# Reading binder mutations against the toxin RelE

The target is the addiction module toxin RelE from an Anaerolineae bacterium.

Target sequence: MSYKVVLASSFKKCVKRLKKRYPRVNKDVTEVVHELVIDPTIGAVIPGGEGTRKIRVRNSDAGKGKRGGYRLIYFVSEGREPLIYLLLLYSKADQSDVTQQELSALLAEISGDLEA

Starting minibinder: MTELEKLQKKIAKVVKDDPDLDEIIVLFIRKKKDPNMFMVIAFLFFDTDGDDNFKPFNAELTEKEAKELIKFLKKLKKERGFKLDLKEYDEDQ

Every structure here is a computed model, so each effect on binding is a prediction rather than a measurement.

## 1. Asn53Pro

Q: The starting design is the first reference. Its loop residue Asn53 hydrogen-bonds to the backbone of target Lys12 and rests against target Lys16. True or false: the Asn53Pro variant is predicted to bind less tightly than the reference.

A: False; predicted binding is roughly equal, and the reference stays. Proline cannot donate the hydrogen bond, but it lies against target Lys12 and Val15. That nonpolar contact may offset the loss.

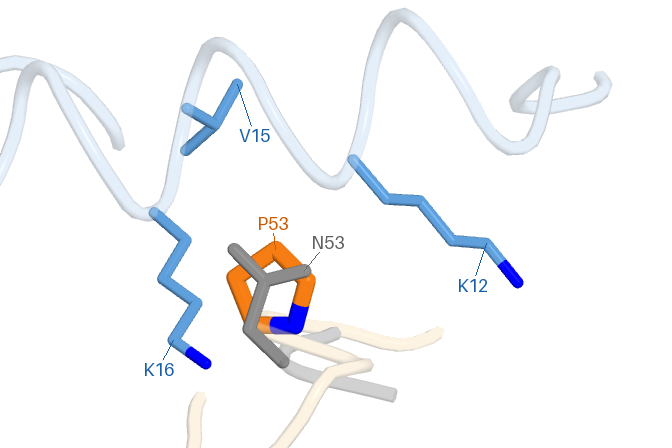
Asn53Pro beside target Lys12, Val15 and Lys16, with the old side chain gray, the new one orange and target residues blue. Only one of the repeated predictions is pictured each time, with dashes for its possible hydrogen bonds; the description keeps to bonds found in a majority of the models.

## 2. Pro56Val

Q: Pro56, in the binder's third strand, touches target Leu7. Can you tell how predicted binding shifts, if at all, with Pro56Val?

A: It shifts sharply upward, and this variant becomes the reference. Val56 keeps the Leu7 contact, and binder Ile41 now reaches target Val37. Proline lacks a backbone NH and fits strands poorly, whereas valine favors them, so the gain probably comes from a better-formed sheet that still offers Leu7 a hydrophobic partner.

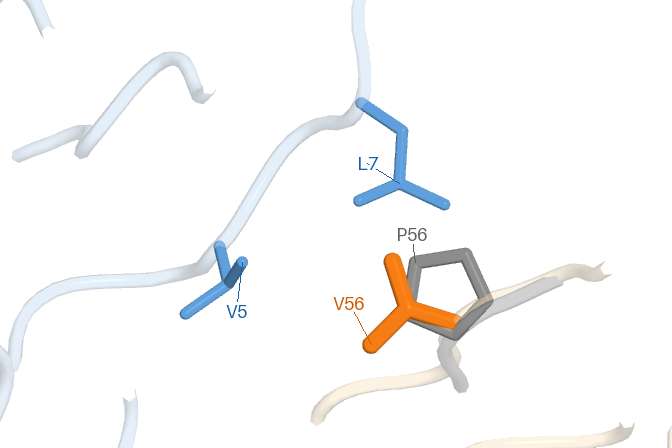
Pro56Val with target Val5 and Leu7.

## 3. Phe43Glu

Q: Phe43, in the binder's second strand, lies against Thr30 and Val33 on a target helix. Is Phe43Glu predicted to harm or help the complex?

A: It is very harmful in the model, and the reference stays. Glu43 touches and hydrogen-bonds to Thr30 but gives up Val33. The likely cost is a charge placed in a largely nonpolar patch, where a hydrogen bond cannot repay the loss of the ring and of the water around the carboxylate.

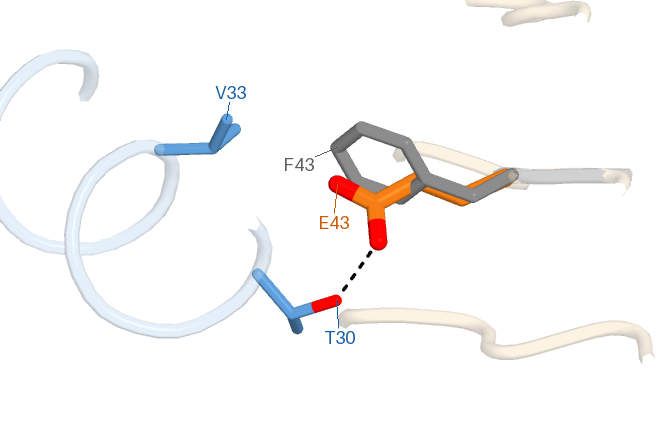
Phe43Glu with target Thr30 and Val33.

## 4. Glu60Leu

Q: Glu60, in the binder's third strand, hydrogen-bonds to target Ser2. True or false: the Glu60Leu variant has weaker predicted binding than the reference.

A: False; the two are predicted to bind about equally, so the mutation is not kept. Leu60 only grazes Ser2, while binder Lys31 gains a hydrogen bond to the backbone of target Met1. Bonds at this end of the target chain may be too exposed to matter much.

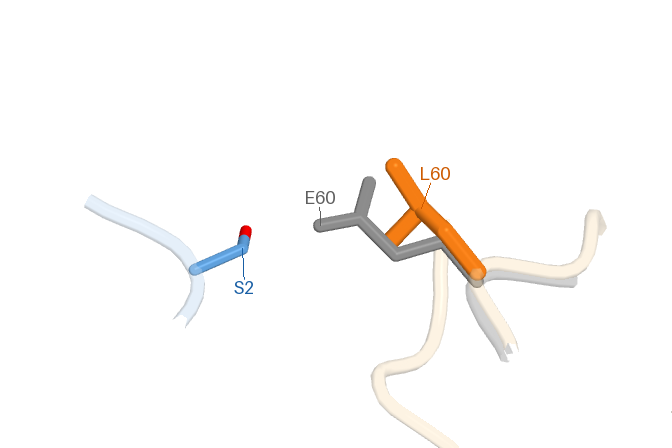
Glu60Leu with target Ser2.

## 5. Lys87Arg

Q: Lys87, in the binder's fourth strand, forms a salt bridge with target Glu31 and sits near the like charge of target Lys27. How does predicted binding shift, if at all, with Lys87Arg?

A: It hardly shifts, and the reference is unchanged. Arg87 keeps the salt bridge and avoids the close approach to Lys27. Either positive side chain appears to serve Glu31.

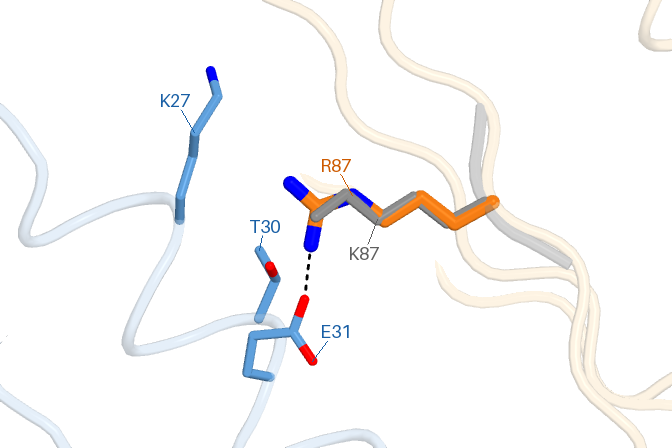
Lys87Arg with target Lys27, Thr30 and Glu31.

## 6. Asp90Leu

Q: Asp90, in the binder's fourth strand, makes only glancing contact with target Ile38. Is Asp90Leu expected to harm or help binding?

A: The prediction is that it harms, so the reference stays. Leu90 is just as marginal to Ile38, and the contacts do not explain the decline.

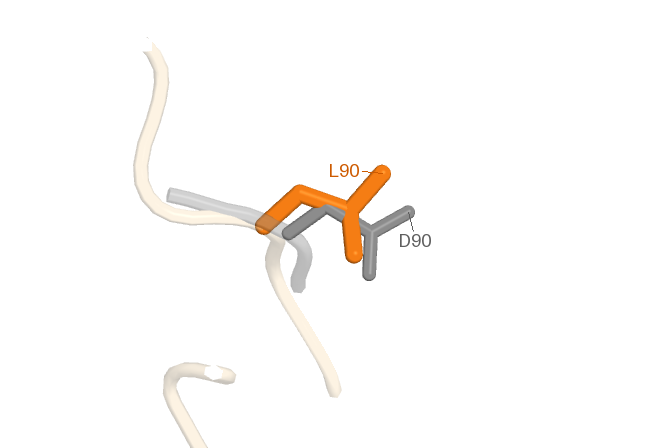
Asp90Leu, with no target residue near enough to be drawn.

## 7. Asn53His

Q: In the reference, binder Asn53 touches target Lys12 and hydrogen-bonds to its backbone. True or false: the Asn53His variant is predicted to hold the target less tightly.

A: False; modeled binding is about level, and Asn53 stays. His53 keeps both interactions and also reaches target Val15 and Lys16. However, binder Asp52 loses its salt bridge to target Lys12, and binder Tyr89 its hydrogen bond to target Glu31. Gains and losses may cancel.

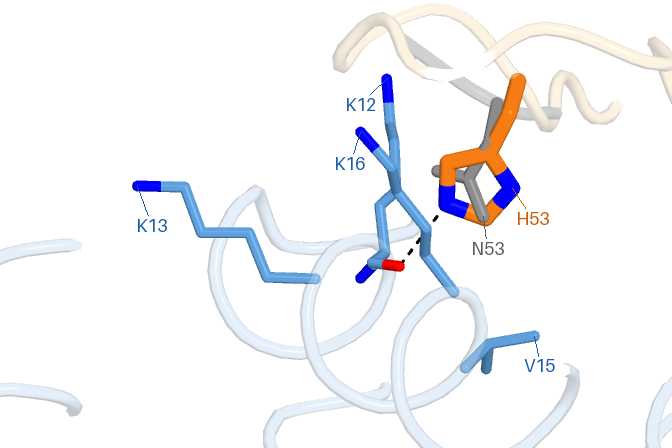
Asn53His with target Lys12, Lys13, Val15 and Lys16.

## 8. Phe45Leu

Q: Phe45, in the binder's second strand, rests on target Asn26 and Thr30. Which way, if either, does Phe45Leu move predicted binding?

A: Downward, so the mutation is dropped. Leu45 touches target Asn26 and Lys27 but leaves Thr30, as does binder Leu27. New polar contacts elsewhere do not make up the difference. The broad aromatic ring probably covers this part of the helix better than leucine can.

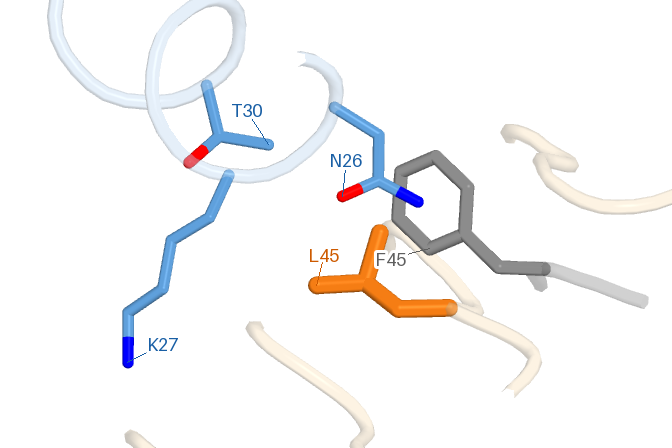
Phe45Leu with target Asn26, Lys27 and Thr30.

## 9. Glu91Ala

Q: Glu91, in a loop near the binder's C terminus, leans on target Ile38. Does the model find Glu91Ala harmful or helpful?

A: Neither; the predicted effect is roughly neutral, and the reference stands. Ala91 still touches Ile38, which suggests that the part of the side chain nearest the backbone is enough.

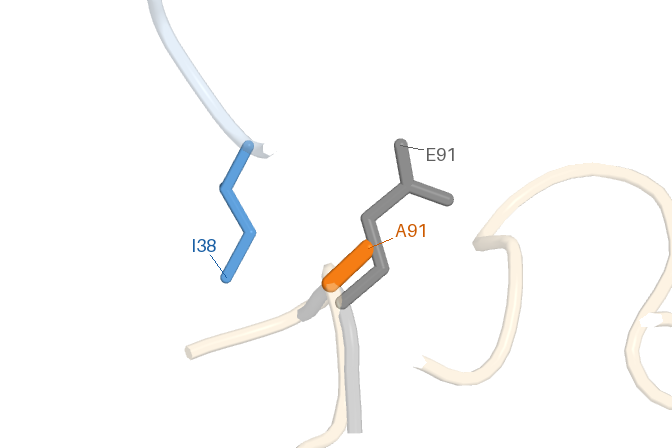
Glu91Ala with target Ile38.

## 10. Phe54Val

Q: Phe54, in the binder's third strand, contacts target Leu7, Phe11, Lys12 and Val15, and its backbone hydrogen-bonds to Lys12. True or false: the Phe54Val variant is predicted to bind less tightly than the reference.

A: False; it is predicted to bind more tightly and becomes the reference, carrying Val56 with it. Val54 keeps only Leu7 and Val15. Elsewhere, binder Asp22 forms a salt bridge with target Lys19, and binder Glu23 and Ile25 engage target Asn26. A compact, strand-favoring side chain may let the whole sheet settle better, even though it touches less itself.

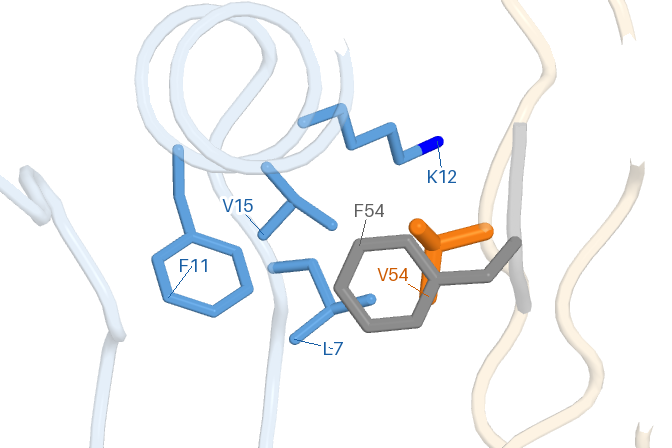
Phe54Val with target Leu7, Phe11, Lys12 and Val15.

## 11. Lys31Ser

Q: Lys31, in a binder loop, hydrogen-bonds to target Ser2. Can you say how predicted binding shifts, if at all, with Lys31Ser?

A: It does not shift appreciably, and the reference stays. Ser31 has no lasting contact with the target, and binder Met39 slips off target Val37. As with Glu60Leu, a hydrogen bond to Ser2 seems dispensable, at least when removed on its own.

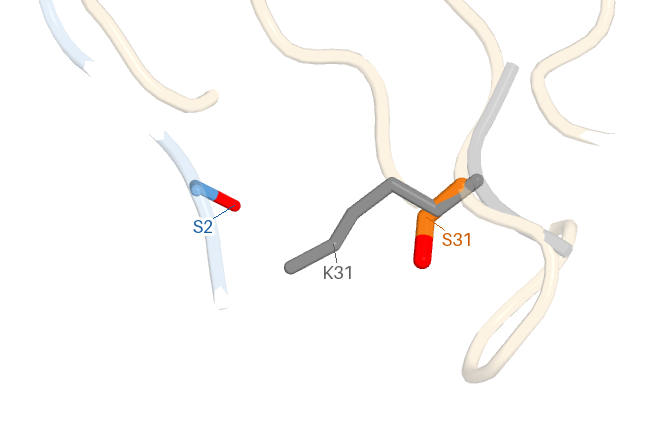
Lys31Ser with target Ser2.

## 12. Tyr89Ile

Q: Tyr89, in the binder's fourth strand, hydrogen-bonds to target Glu31 and lies against target His34. Is Tyr89Ile predicted to be harmful or helpful?

A: Harmful in the model, so Tyr89 remains. Ile89 touches His34 but cannot bond to Glu31, and binder Ile29 and Met39 lose target Ile38 and Val37, respectively. The Glu31 bond also vanishes with Asn53His at no net cost, so the ring's support of nearby packing may matter alongside its hydroxyl.

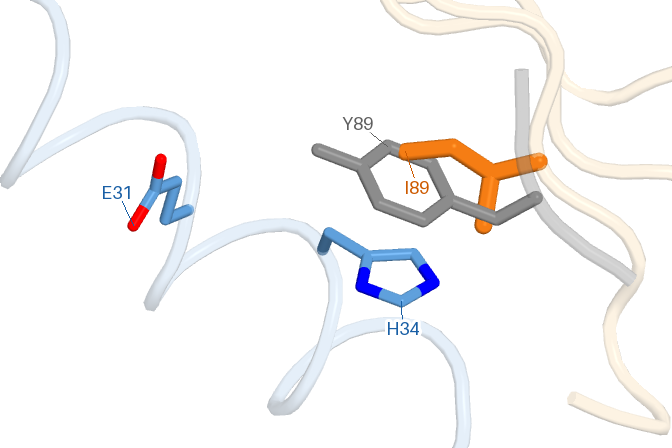
Tyr89Ile with target Glu31 and His34.

## 13. Asn53Pro

Q: Now flanked by Val54, binder Asn53 still touches target Lys12 and hydrogen-bonds to its backbone. True or false: in this setting, Asn53Pro weakens predicted binding.

A: False; it is again predicted to be roughly equal, and the reference is retained. Pro53 rests against target Lys12 and Lys16, while binder Val54 gains a backbone hydrogen bond to Lys12. The loop seems able to meet this helix in several comparable ways.

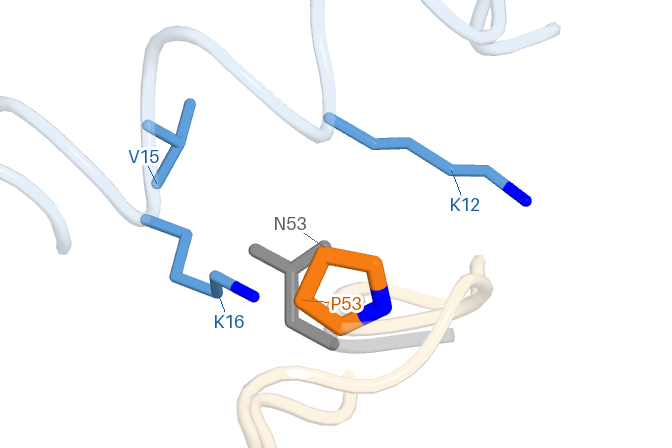
Asn53Pro with target Lys12, Val15 and Lys16.

## 14. Val56Lys

Q: In the reference, binder Val56 sits against Val5 and Leu7 of the target's strand. What shift in predicted binding, if any, comes with Val56Lys?

A: A steep downward one, and Val56 stays. Lys56 touches Val5 and hydrogen-bonds to its backbone but abandons Leu7, while binder Ile41 loses target Val5 and Val37. A long, charged side chain probably disrupts this hydrophobic cluster. Together with the proline result, this suggests that the position needs both nonpolar character and a good fit to a strand.

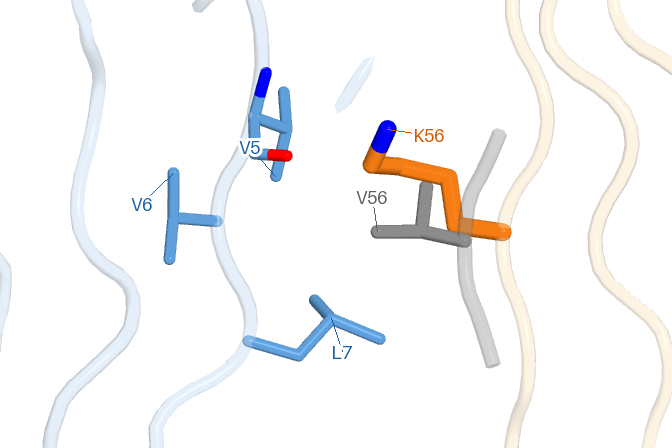
Val56Lys with target Val5, Val6 and Leu7.

## 15. Glu63Lys

Q: Glu63, in the binder's second helix, makes no persistent contact with the target. Is Glu63Lys expected to harm or help the complex?

A: Neither; it is about neutral in the prediction and is not adopted. Lys63 does not engage the target either, so the reversed charge is probably too remote to matter.

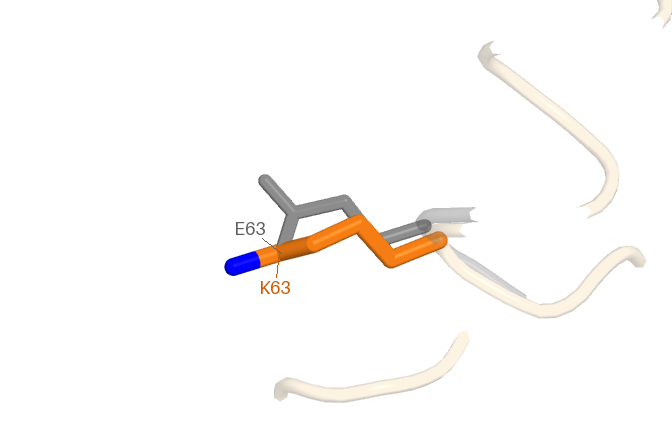
Glu63Lys, with no target residue close enough to be shown.

## 16. Val54Tyr

Q: Binder Val54 touches target Leu7 and Val15. True or false: the Val54Tyr variant is predicted to bind less tightly than the reference.

A: True, its predicted binding is weaker, and the reference holds. Tyr54 contacts target Lys12, Val15 and Lys16, with a backbone hydrogen bond to Lys12, but leaves Leu7. Binder Asp52 and Asn53 both lose their hold on Lys12. Since phenylalanine also trails valine here, an aromatic ring may be too bulky for the site.

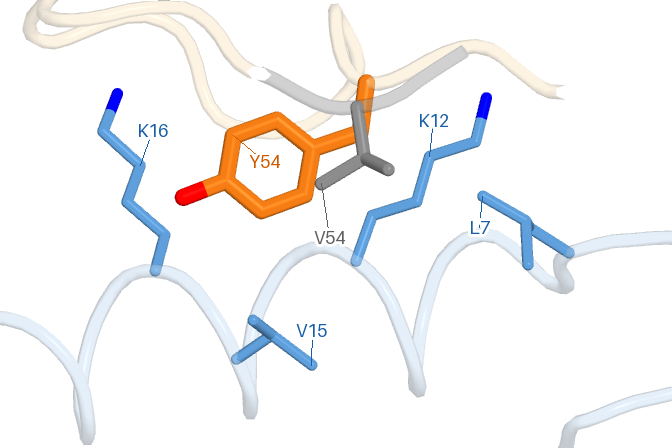
Val54Tyr with target Leu7, Lys12, Val15 and Lys16.

## 17. Glu91Gln

Q: Binder Glu91 still rests against target Ile38. How does predicted binding shift, if at all, with Glu91Gln?

A: It stays about the same, as does the reference. Gln91 keeps the Ile38 contact. With alanine also tolerated, the negative charge appears unnecessary.

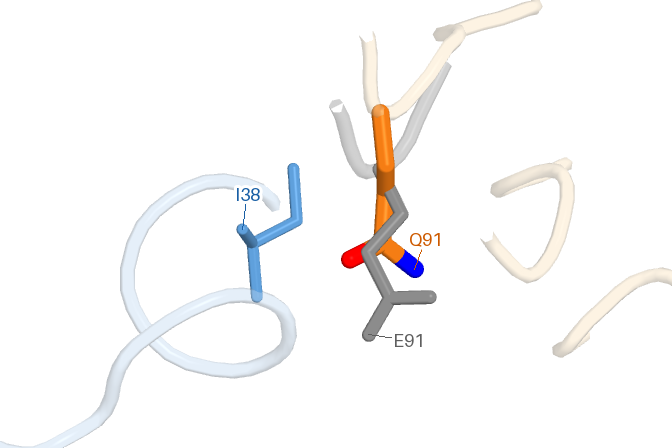
Glu91Gln with target Ile38.

## What the predictions favor

The best design carries Pro56Val and Phe54Val. It is predicted to bind far better than the starting design, and its interface is modeled with confidence.

Final minibinder: MTELEKLQKKIAKVVKDDPDLDEIIVLFIRKKKDPNMFMVIAFLFFDTDGDDNVKVFNAELTEKEAKELIKFLKKLKKERGFKLDLKEYDEDQ

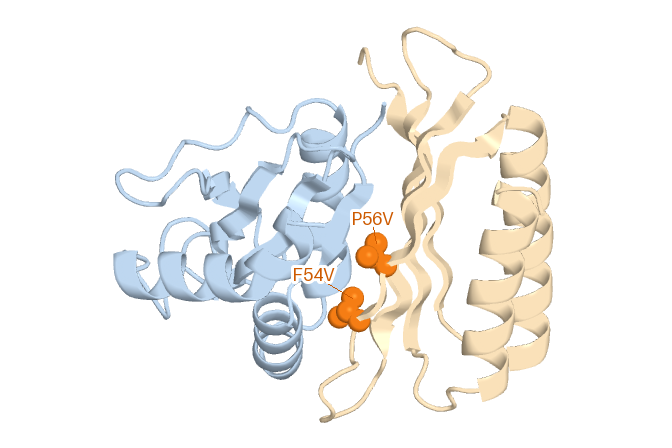
The final complex, with the target pale blue, the binder pale orange and the side chains that differ from the start as orange spheres.

The predictions favor a binder sheet with a hydrophobic face fitted to the target's strand and helices. Binder positions 54 and 56 do best with compact, strand-favoring valines, which cover target Val5, Leu7 and Val15. Phenylalanine is preferred at binder positions 43 and 45, over target Asn26, Thr30 and Val33, and tyrosine at 89, beside target Glu31 and His34. Binder Ile25, Leu27, Ile29, Met39 and Ile41 extend this face, though their own contributions are untested.

Around it, binder aspartates 22, 51, 52 and 85 pair with target Lys19, Lys16, Lys12 and Lys27, respectively, also without a direct test. Binder positions 31, 53, 60, 63, 87 and 91 tolerate the mutations tried but gain nothing clear from them.

The models argue against glutamate at binder position 43, lysine or proline at 56, aromatic bulk at 54, and smaller aliphatic replacements for the rings at 45 and 89. They also disfavor leucine at 90, for reasons the contacts leave open. Above all, they disfavor trading hydrophobic fit for a charged side chain, even one that adds a hydrogen bond.